The target is an antitoxin Xre/MbcA/ParS-like toxin-binding domain-containing protein from Tistrella.

Target sequence: MEPTAHVRIRHSGRILARAAEVFGSREGAERWLQTPSPALDRHRPIDLLRTRRGRTLVETLLARLDYGVYV

Starting nanobody, numbered sequentially along the chain: QVQLQESGGGLVQPGGSLRLSCAASGFPIDIYALGWFRQAPGKEREFVAASGPPRGRTNYADSVKGRFTISTDNAKNTVYLQMNSLNSGDTAVYYCAAGDLGSFYTSIPKGYEYWGQGTQVTVSS

Computed backbone of the complex, before any changes:
Amino acid sequence: MEPTAHVRIRHSGRILARAAEVFGSREGAERWLQTPSPALDRHRPIDLLRTRRGRTLVETLLARLDYGVYV
Amino acid sequence: QVQLQESGGGLVQPGGSLRLSCAASGFPIDIYALGWFRQAPGKEREFVAASGPPRGRTNYADSVKGRFTISTDNAKNTVYLQMNSLNSGDTAVYYCAAGDLGSFYTSIPKGYEYWGQGTQVTVSS
């Protein structure tokens, strides 16, 4: 888990920037990344970033929130 | 532990105004959908207003649009409902609610996870 921290940090940086655009602040984005989300089966977004599929799920959720498309 | 606590309810004359407050603790409000619902005697709890990311967007029930305003103060971790031009149809217990970000797109109580205790608003002639 920790052995992939630098990869998670690099991808977290891009996703953090995207989240900051959605939430209007870096602080809000960082809180969101660490908060379990029902839209992600109560996983923390940051914990999903270690896999390509997890990153895609998080990025897709952020895009849906940004454009206001939610089913 | 997550808590929502409403205040500011009371008795008001038709045409008057009230401002409801909802202080949140145990979570930061800036990453959640925040809503106000109300329940009149003998009726189901109904949607009033919601706020949430991105960019603090808002949504209102048609019956209150133009008269009520939802707002937030992130520094105080508090959400507000400013109610103007009140009429007897606005008499109800008002509830503050918080939910996952998807809750913003729904107008039903089921979509919200956390609830306050409610505050009574009574509009009497």

All structures and outcomes here are computed, and none has been measured in an experiment.

## Variant 1: positions 31 and 102

I31->V + G102->L is predicted to stabilize the complex. The starting nanobody has no reliable placement on the target, whereas this variant settles into one. Its V31, in CDR1, rests against target R31, W32 and T35, and its L102, in CDR3, lies against target L61, R64 and L65. Leucine offers a nonpolar side chain where glycine had none, which plausibly suits those two leucines and the aliphatic stem of the arginine. The swaps come together, so neither can take the credit alone. Both enter the baseline, the best design so far.

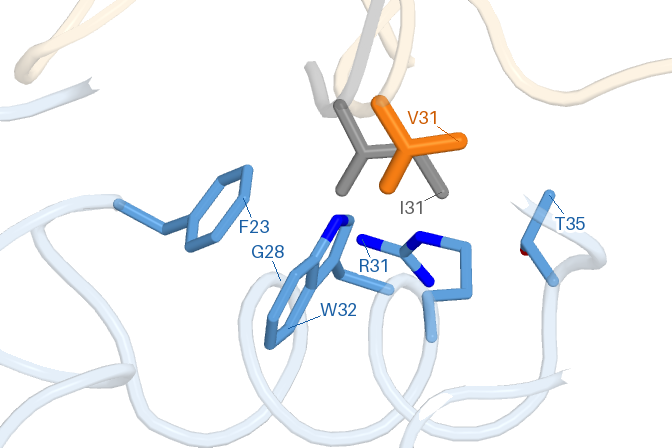
I31->V near target F23, R31, W32 and T35, with the old side chain in gray, the new one in orange and target residues in blue. In every panel, a dashed line is a polar contact in that particular model; a bond that most other predictions lack is treated as absent in the text.

## Variant 2: position 28

P28->A is also predicted to stabilize the complex. Proline and alanine both touch target R31, so the differences lie elsewhere: binder D30 now meets R31 too, and R55 in CDR2 forms a salt bridge with target D66. Removing the proline ring may let CDR1 adjust and the nanobody sit better. A28 is carried forward.

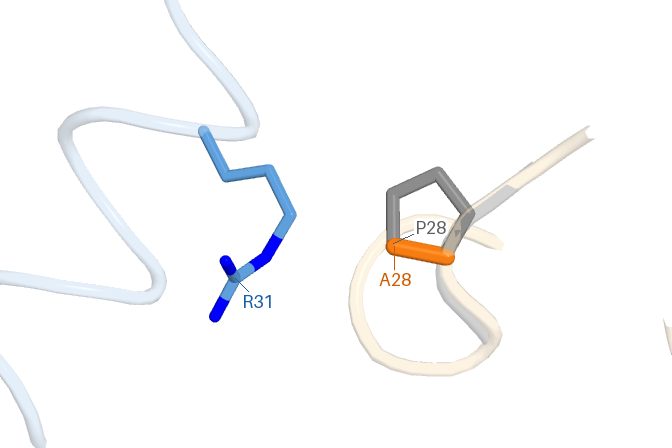
P28->A beside target R31.

## Variant 3: position 52

With G52->V, the prediction is a large stabilization of the complex. Neither residue at this CDR2 position keeps up any contact with the target. Its neighbors do gain contacts, with binder P54 settling against target F23 and binder R57 hydrogen bonding to the backbone of target L65. Valine allows far fewer backbone conformations than glycine, so it may hold the loop in a shape that presents these residues. V52 joins the baseline.

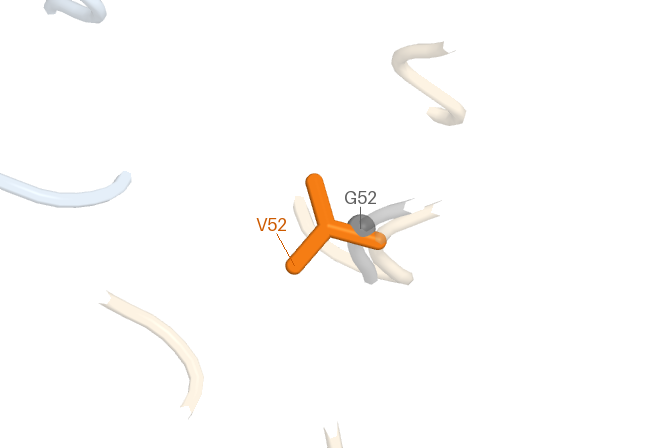
G52->V, with no target residue close enough to be drawn.

## Variant 4: position 106

T106->S leaves the predicted stability of the complex essentially unchanged. This CDR3 position has no lasting contact with the target as either residue, and the swap removes only a methyl group. The baseline keeps T106.

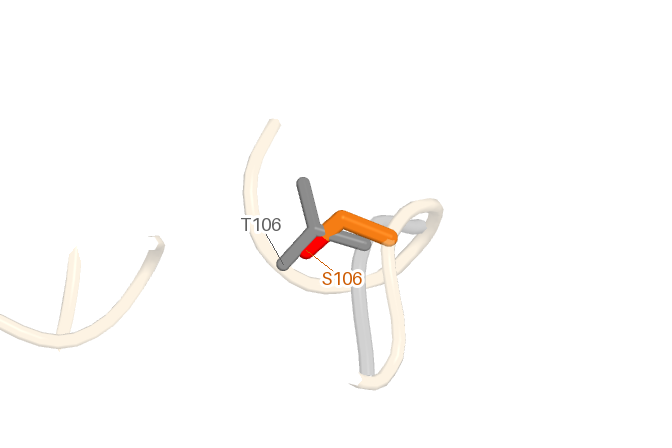
T106->S, with no target residue near enough to appear.

## Variant 5: positions 28 and 53

The pair A28->Q + P53->Q is predicted to stabilize the complex. Binder Q28 leans on target R31, as alanine did. In CDR2, Q53 keeps the proline's contact with target F23 and adds a hydrogen bond to that residue's backbone, something proline has no donor for. Binder R55 also comes against target V22. The hydrogen bond is a reasonable explanation, though the two swaps are not separated. Both are kept.

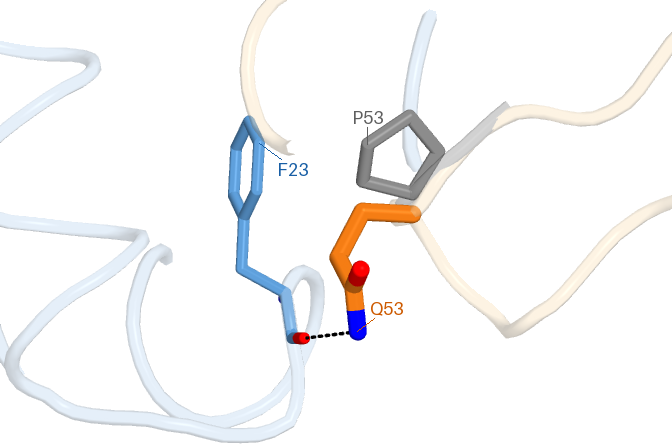
P53->Q next to target F23.

## Variant 6: positions 32, 105 and 108

Y32->R + Y105->G + I108->S gives a predicted stabilization of the complex. Binder position 32 only grazes target T35 before and after, and position 108 stays clear of the target. The visible change is at binder 105, where tyrosine lay against target G68 and V69 and glycine merely brushes Y70 and V71.

Binder R57, L102 and F104 now all gather on target Y70. Meanwhile, binder V31 loses target T35, and Q53 gives up both its packing and its hydrogen bond with F23. Removing the bulky tyrosine may make room for the cluster around Y70, although any of the three swaps could contribute. All three pass into the baseline.

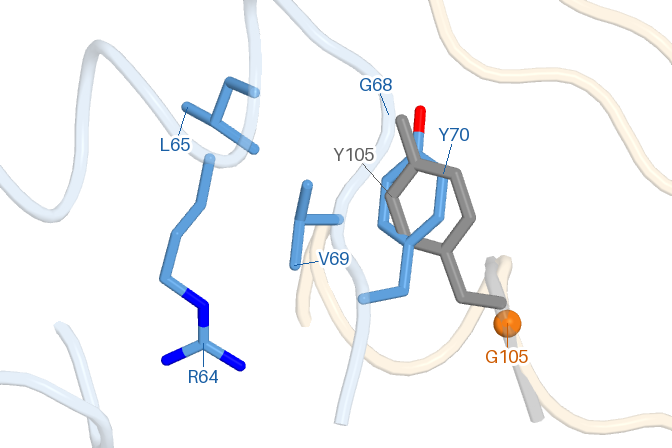
Y105->G with target R64, L65, G68, V69 and Y70.

## Variant 7: position 104

F104->I is predicted to destabilize the complex severely. Isoleucine still touches target Y70, and binder R57 even gains a contact with target G68, so the contacts alone do not explain the loss. A likely reading is that a flat phenyl ring fits against the tyrosine in a way a branched aliphatic group cannot. F104 stays.

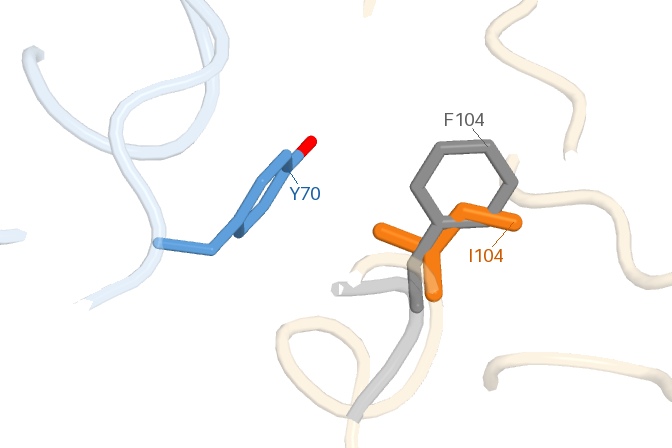
F104->I against target Y70.

## Variant 8: positions 100 and 102

A large destabilization of the complex is predicted for D100->E + L102->N. In the baseline, binder D100 touches target P38, and L102 sits among target L61, R64 and Y70. The variant cannot be placed with any certainty. A polar amide seems a poor match for the leucine's largely nonpolar surroundings, and the longer acid may also fit badly beside P38. Neither swap is kept.

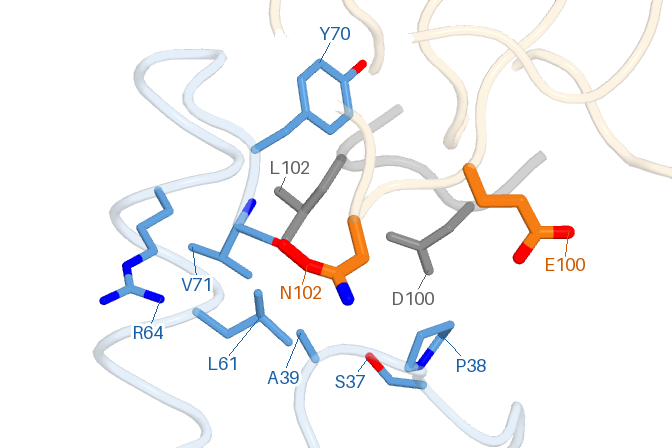
D100->E + L102->N near target P38, L61, R64 and Y70.

## Variant 9: positions 28 and 105

Q28->A + G105->Y, which restores two earlier residues, is predicted to destabilize the complex. Binder position 28 touches target R31 either way. The returning Y105 lies against target G68 and V71, binder Q53 recovers its packing and backbone hydrogen bond with F23, and L102 regains target L65. However, binder R57, L102 and F104 all lose target Y70.

This largely reverses the rearrangement in variant 6, supporting the idea that a tyrosine at 105 obstructs the Y70 cluster and that the cluster is worth more than the Q53 contacts. The swap at 28 may share the blame. The baseline retains Q28 and G105.

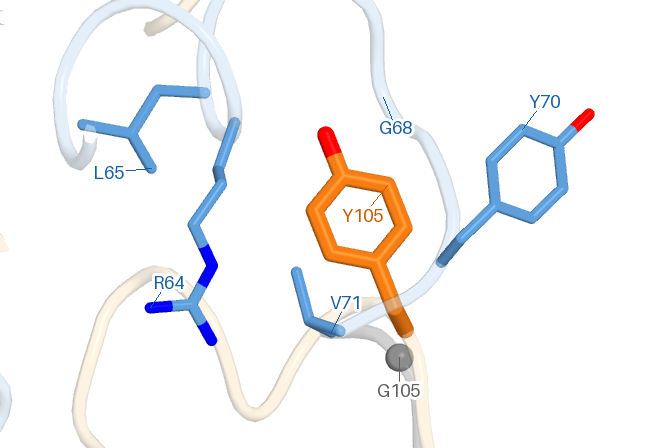
G105->Y with target R64, L65, G68, Y70 and V71.

## Variant 10: position 104

F104->E strongly destabilizes the complex in the prediction. The phenyl ring that lay against target Y70 is gone, and the nanobody no longer finds a dependable position. Glutamate lacks the aromatic face and would be costly to shield from water there. Together with the isoleucine result, this suggests that the ring itself matters. The baseline is unchanged.

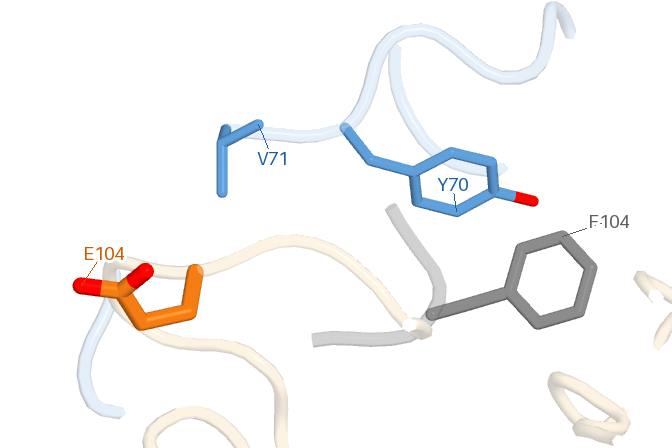
F104->E laid onto the baseline pose, beside target Y70 and V71.

## Variant 11: positions 55 and 102

For R55->V + L102->D, the predicted effect is a major destabilization of the complex. Binder R55 had touched target V22 and D66, with a backbone-to-backbone hydrogen bond to the first and a salt bridge to the second. Valine could in principle keep the backbone bond, but not the charge pair. Aspartate at 102 puts a charge where leucine met target L61 and Y70, and the nearby target R64 apparently does not make up for the combined changes. No clear binding mode emerges, and both swaps are dropped.

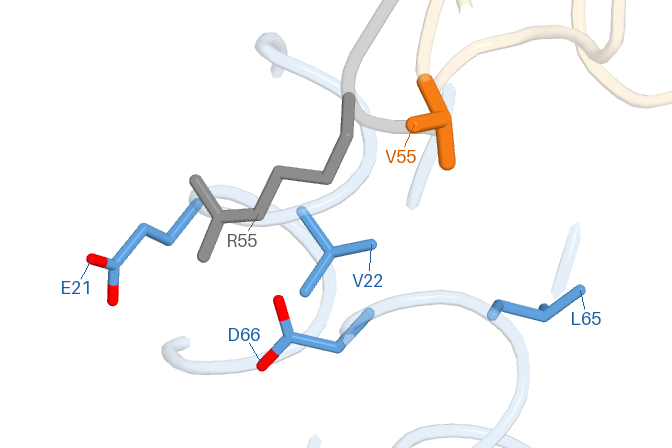
R55->V laid onto the baseline pose, near target E21, V22, L65 and D66.

## Variant 12: positions 101 and 104

L101->F + F104->W is predicted to destabilize the complex greatly. Binder L101 had nestled against target F23 and L65, and F104 against Y70, but the variant's position is unresolved. Both replacements are hydrophobic and larger, so crowding at one or both sites is a plausible cause. The baseline stands.

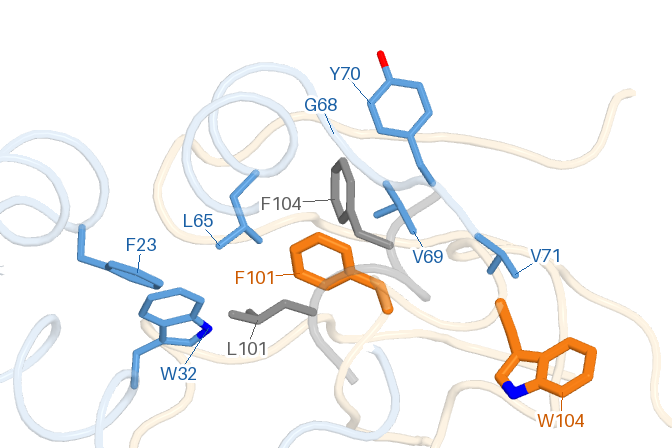
L101->F + F104->W among target F23, W32, L65 and Y70.

## Variant 13: positions 32 and 101

The complex is predicted to be heavily destabilized by R32->N + L101->P. No trustworthy arrangement remains. Binder R32 had only skimmed target T35, so suspicion falls more on the proline, which shortens the reach toward target F23 and L65 and constrains the CDR3 backbone. That remains an inference, and neither swap is adopted.

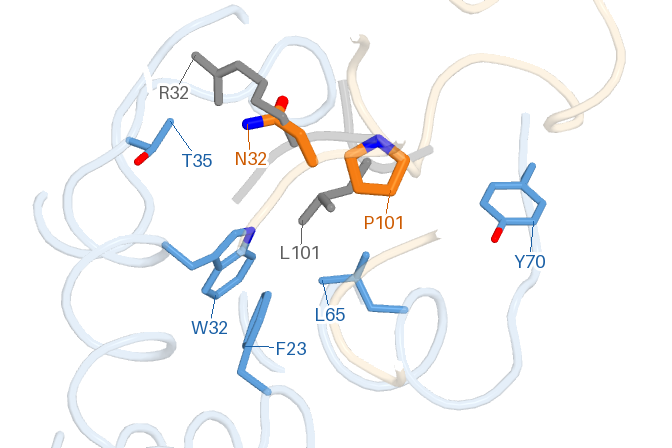
R32->N + L101->P near target F23, W32, T35 and L65.

## Variant 14: positions 101 and 104

L101->N + F104->V is predicted to destabilize the complex sharply. Here the nanobody still docks. Its N101 keeps target L65 and hydrogen bonds to target W32 but loses F23, while V104 no longer holds on to Y70.

Elsewhere, binder V31 gains target F23, P54 gains V22, and D100 hydrogen bonds to S37. In exchange, binder D30 loses its packing with target R31, R55 its backbone bond with V22, and R57 its contact with Y70. The new hydrogen bonds seem unable to repay the lost nonpolar fit, and the baseline keeps L101 and F104.

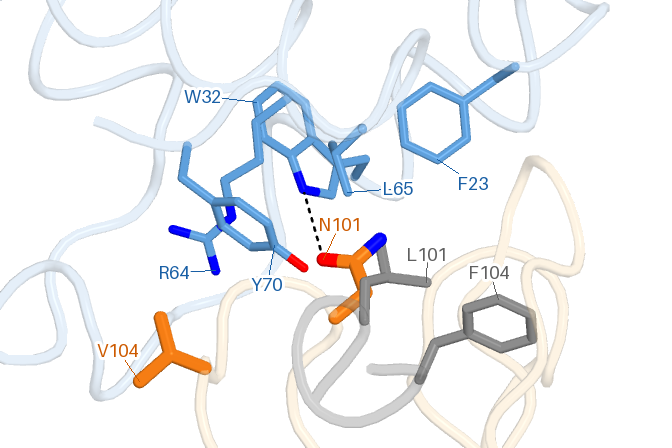
L101->N + F104->V with target F23, W32, L65 and Y70.

## Variant 15: positions 31 and 104

With V31->A + F104->H, a steep destabilization of the complex is predicted. The docking becomes uncertain. Alanine offers less surface than binder V31 did to target R31 and W32, and histidine, though aromatic, is a smaller and more polar partner for target Y70. Position 104 has already proved sensitive by itself, so the cost of the alanine is unknown. Neither is carried forward.

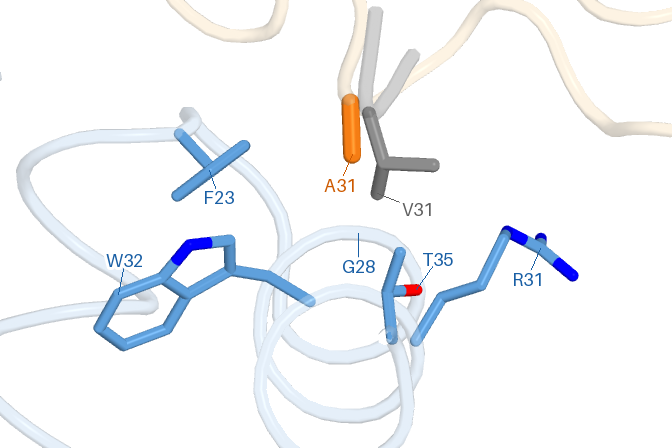
V31->A laid onto the baseline pose, near target F23, R31, W32 and T35.

## Variant 16: positions 30, 57 and 102

D30->Y + R57->L + L102->R is predicted to destabilize the complex substantially. The variant has no well-defined placement, and each swap disturbs a working contact. Tyrosine cannot make binder D30's salt bridge with target R31. Leucine's side chain cannot donate the hydrogen bonds that binder R57 made to the backbone of target L65 and D66. Arginine at 102 would bring a positive charge next to target R64. Their separate costs cannot be told apart, and all are discarded.

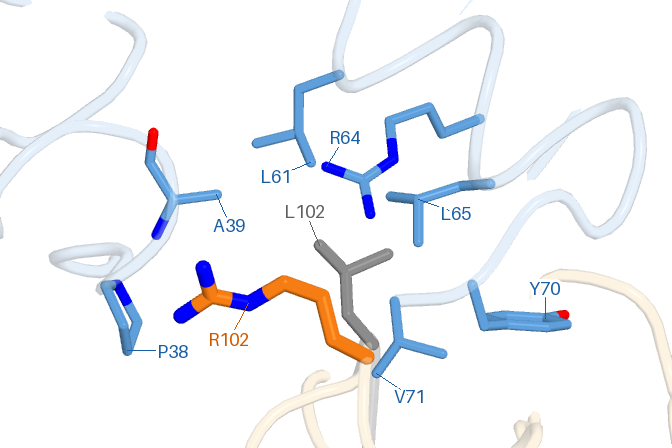
L102->R laid onto the baseline pose, near target L61, R64, L65 and Y70.

## Variant 17: positions 30 and 57

D30->N + R57->G brings a large predicted destabilization of the complex. Again the nanobody fails to settle. Asparagine keeps the shape of binder D30 but not the charge that paired with target R31, and glycine removes the side chain that reached the L65 and D66 backbone and Y70. Since L102 is intact this time, at least one of D30 and R57 appears important in its own right. The baseline keeps both.

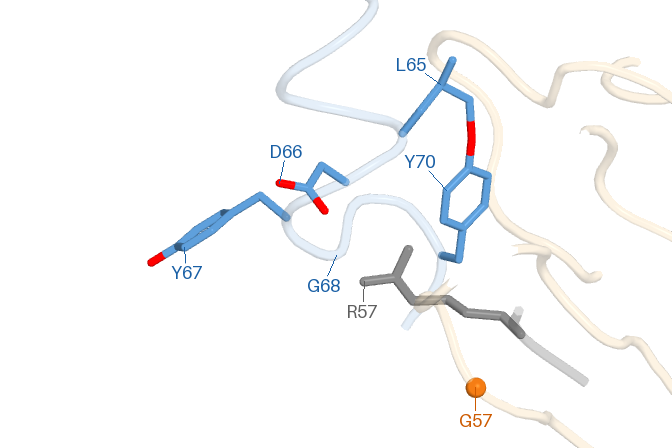
R57->G near target L65, D66, G68 and Y70.

## The best design and what the target wants

The best design overall is variant 6, which carries P28->Q + I31->V + Y32->R + G52->V + P53->Q + G102->L + Y105->G + I108->S. It is predicted to form a far more stable complex than the starting nanobody, with a confidently modelled interface.

Final sequence: QVQLQESGGGLVQPGGSLRLSCAASGFQIDVRALGWFRQAPGKEREFVAASVQPRGRTNYADSVKGRFTISTDNAKNTVYLQMNSLNSGDTAVYYCAAGDLLSFGTSSPKGYEYWGQGTQVTVSS

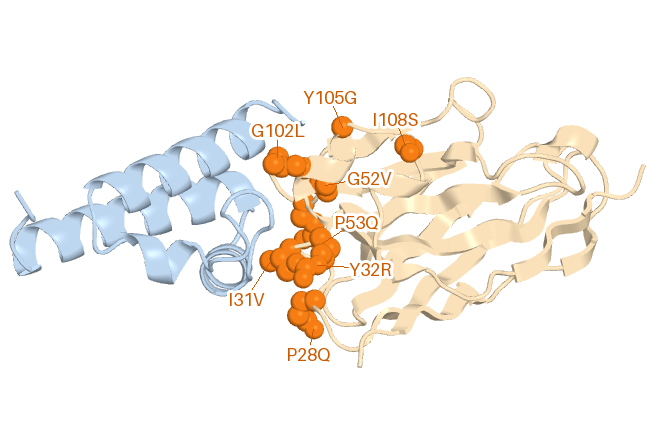
The whole final complex, with the target in pale blue, the binder in pale orange and the side chains that differ from the start as orange spheres.

The predictions favor a nonpolar CDR3 center, with binder L101 against target F23 and L65, L102 against L61, R64 and Y70, and F104 against Y70. The evidence is most direct for the phenylalanine, where single swaps to isoleucine and glutamate are both very costly. The two leucines are only ever replaced alongside other swaps. Beside them, binder D100 touches target P38.

Around that center, the predictions favor complementary charges and backbone hydrogen bonds. Binder D30 pairs with target R31, R55 pairs with D66 and bonds to the V22 backbone, and R57 reaches the backbone of L65 and D66 while touching Y70. Binder Q28 adds packing against target R31, V31 against R31 and W32, and P54 against F23 and L65.

Residues that make little or no contact also appear to count: the predictions favor valine over glycine at binder 52, probably for loop shape, and glycine over tyrosine at 105, probably for access to target Y70. They argue against polar, charged or bulkier replacements at binder 101, 102 and 104, against proline at 101, and against stripping the charges from 30, 55 and 57.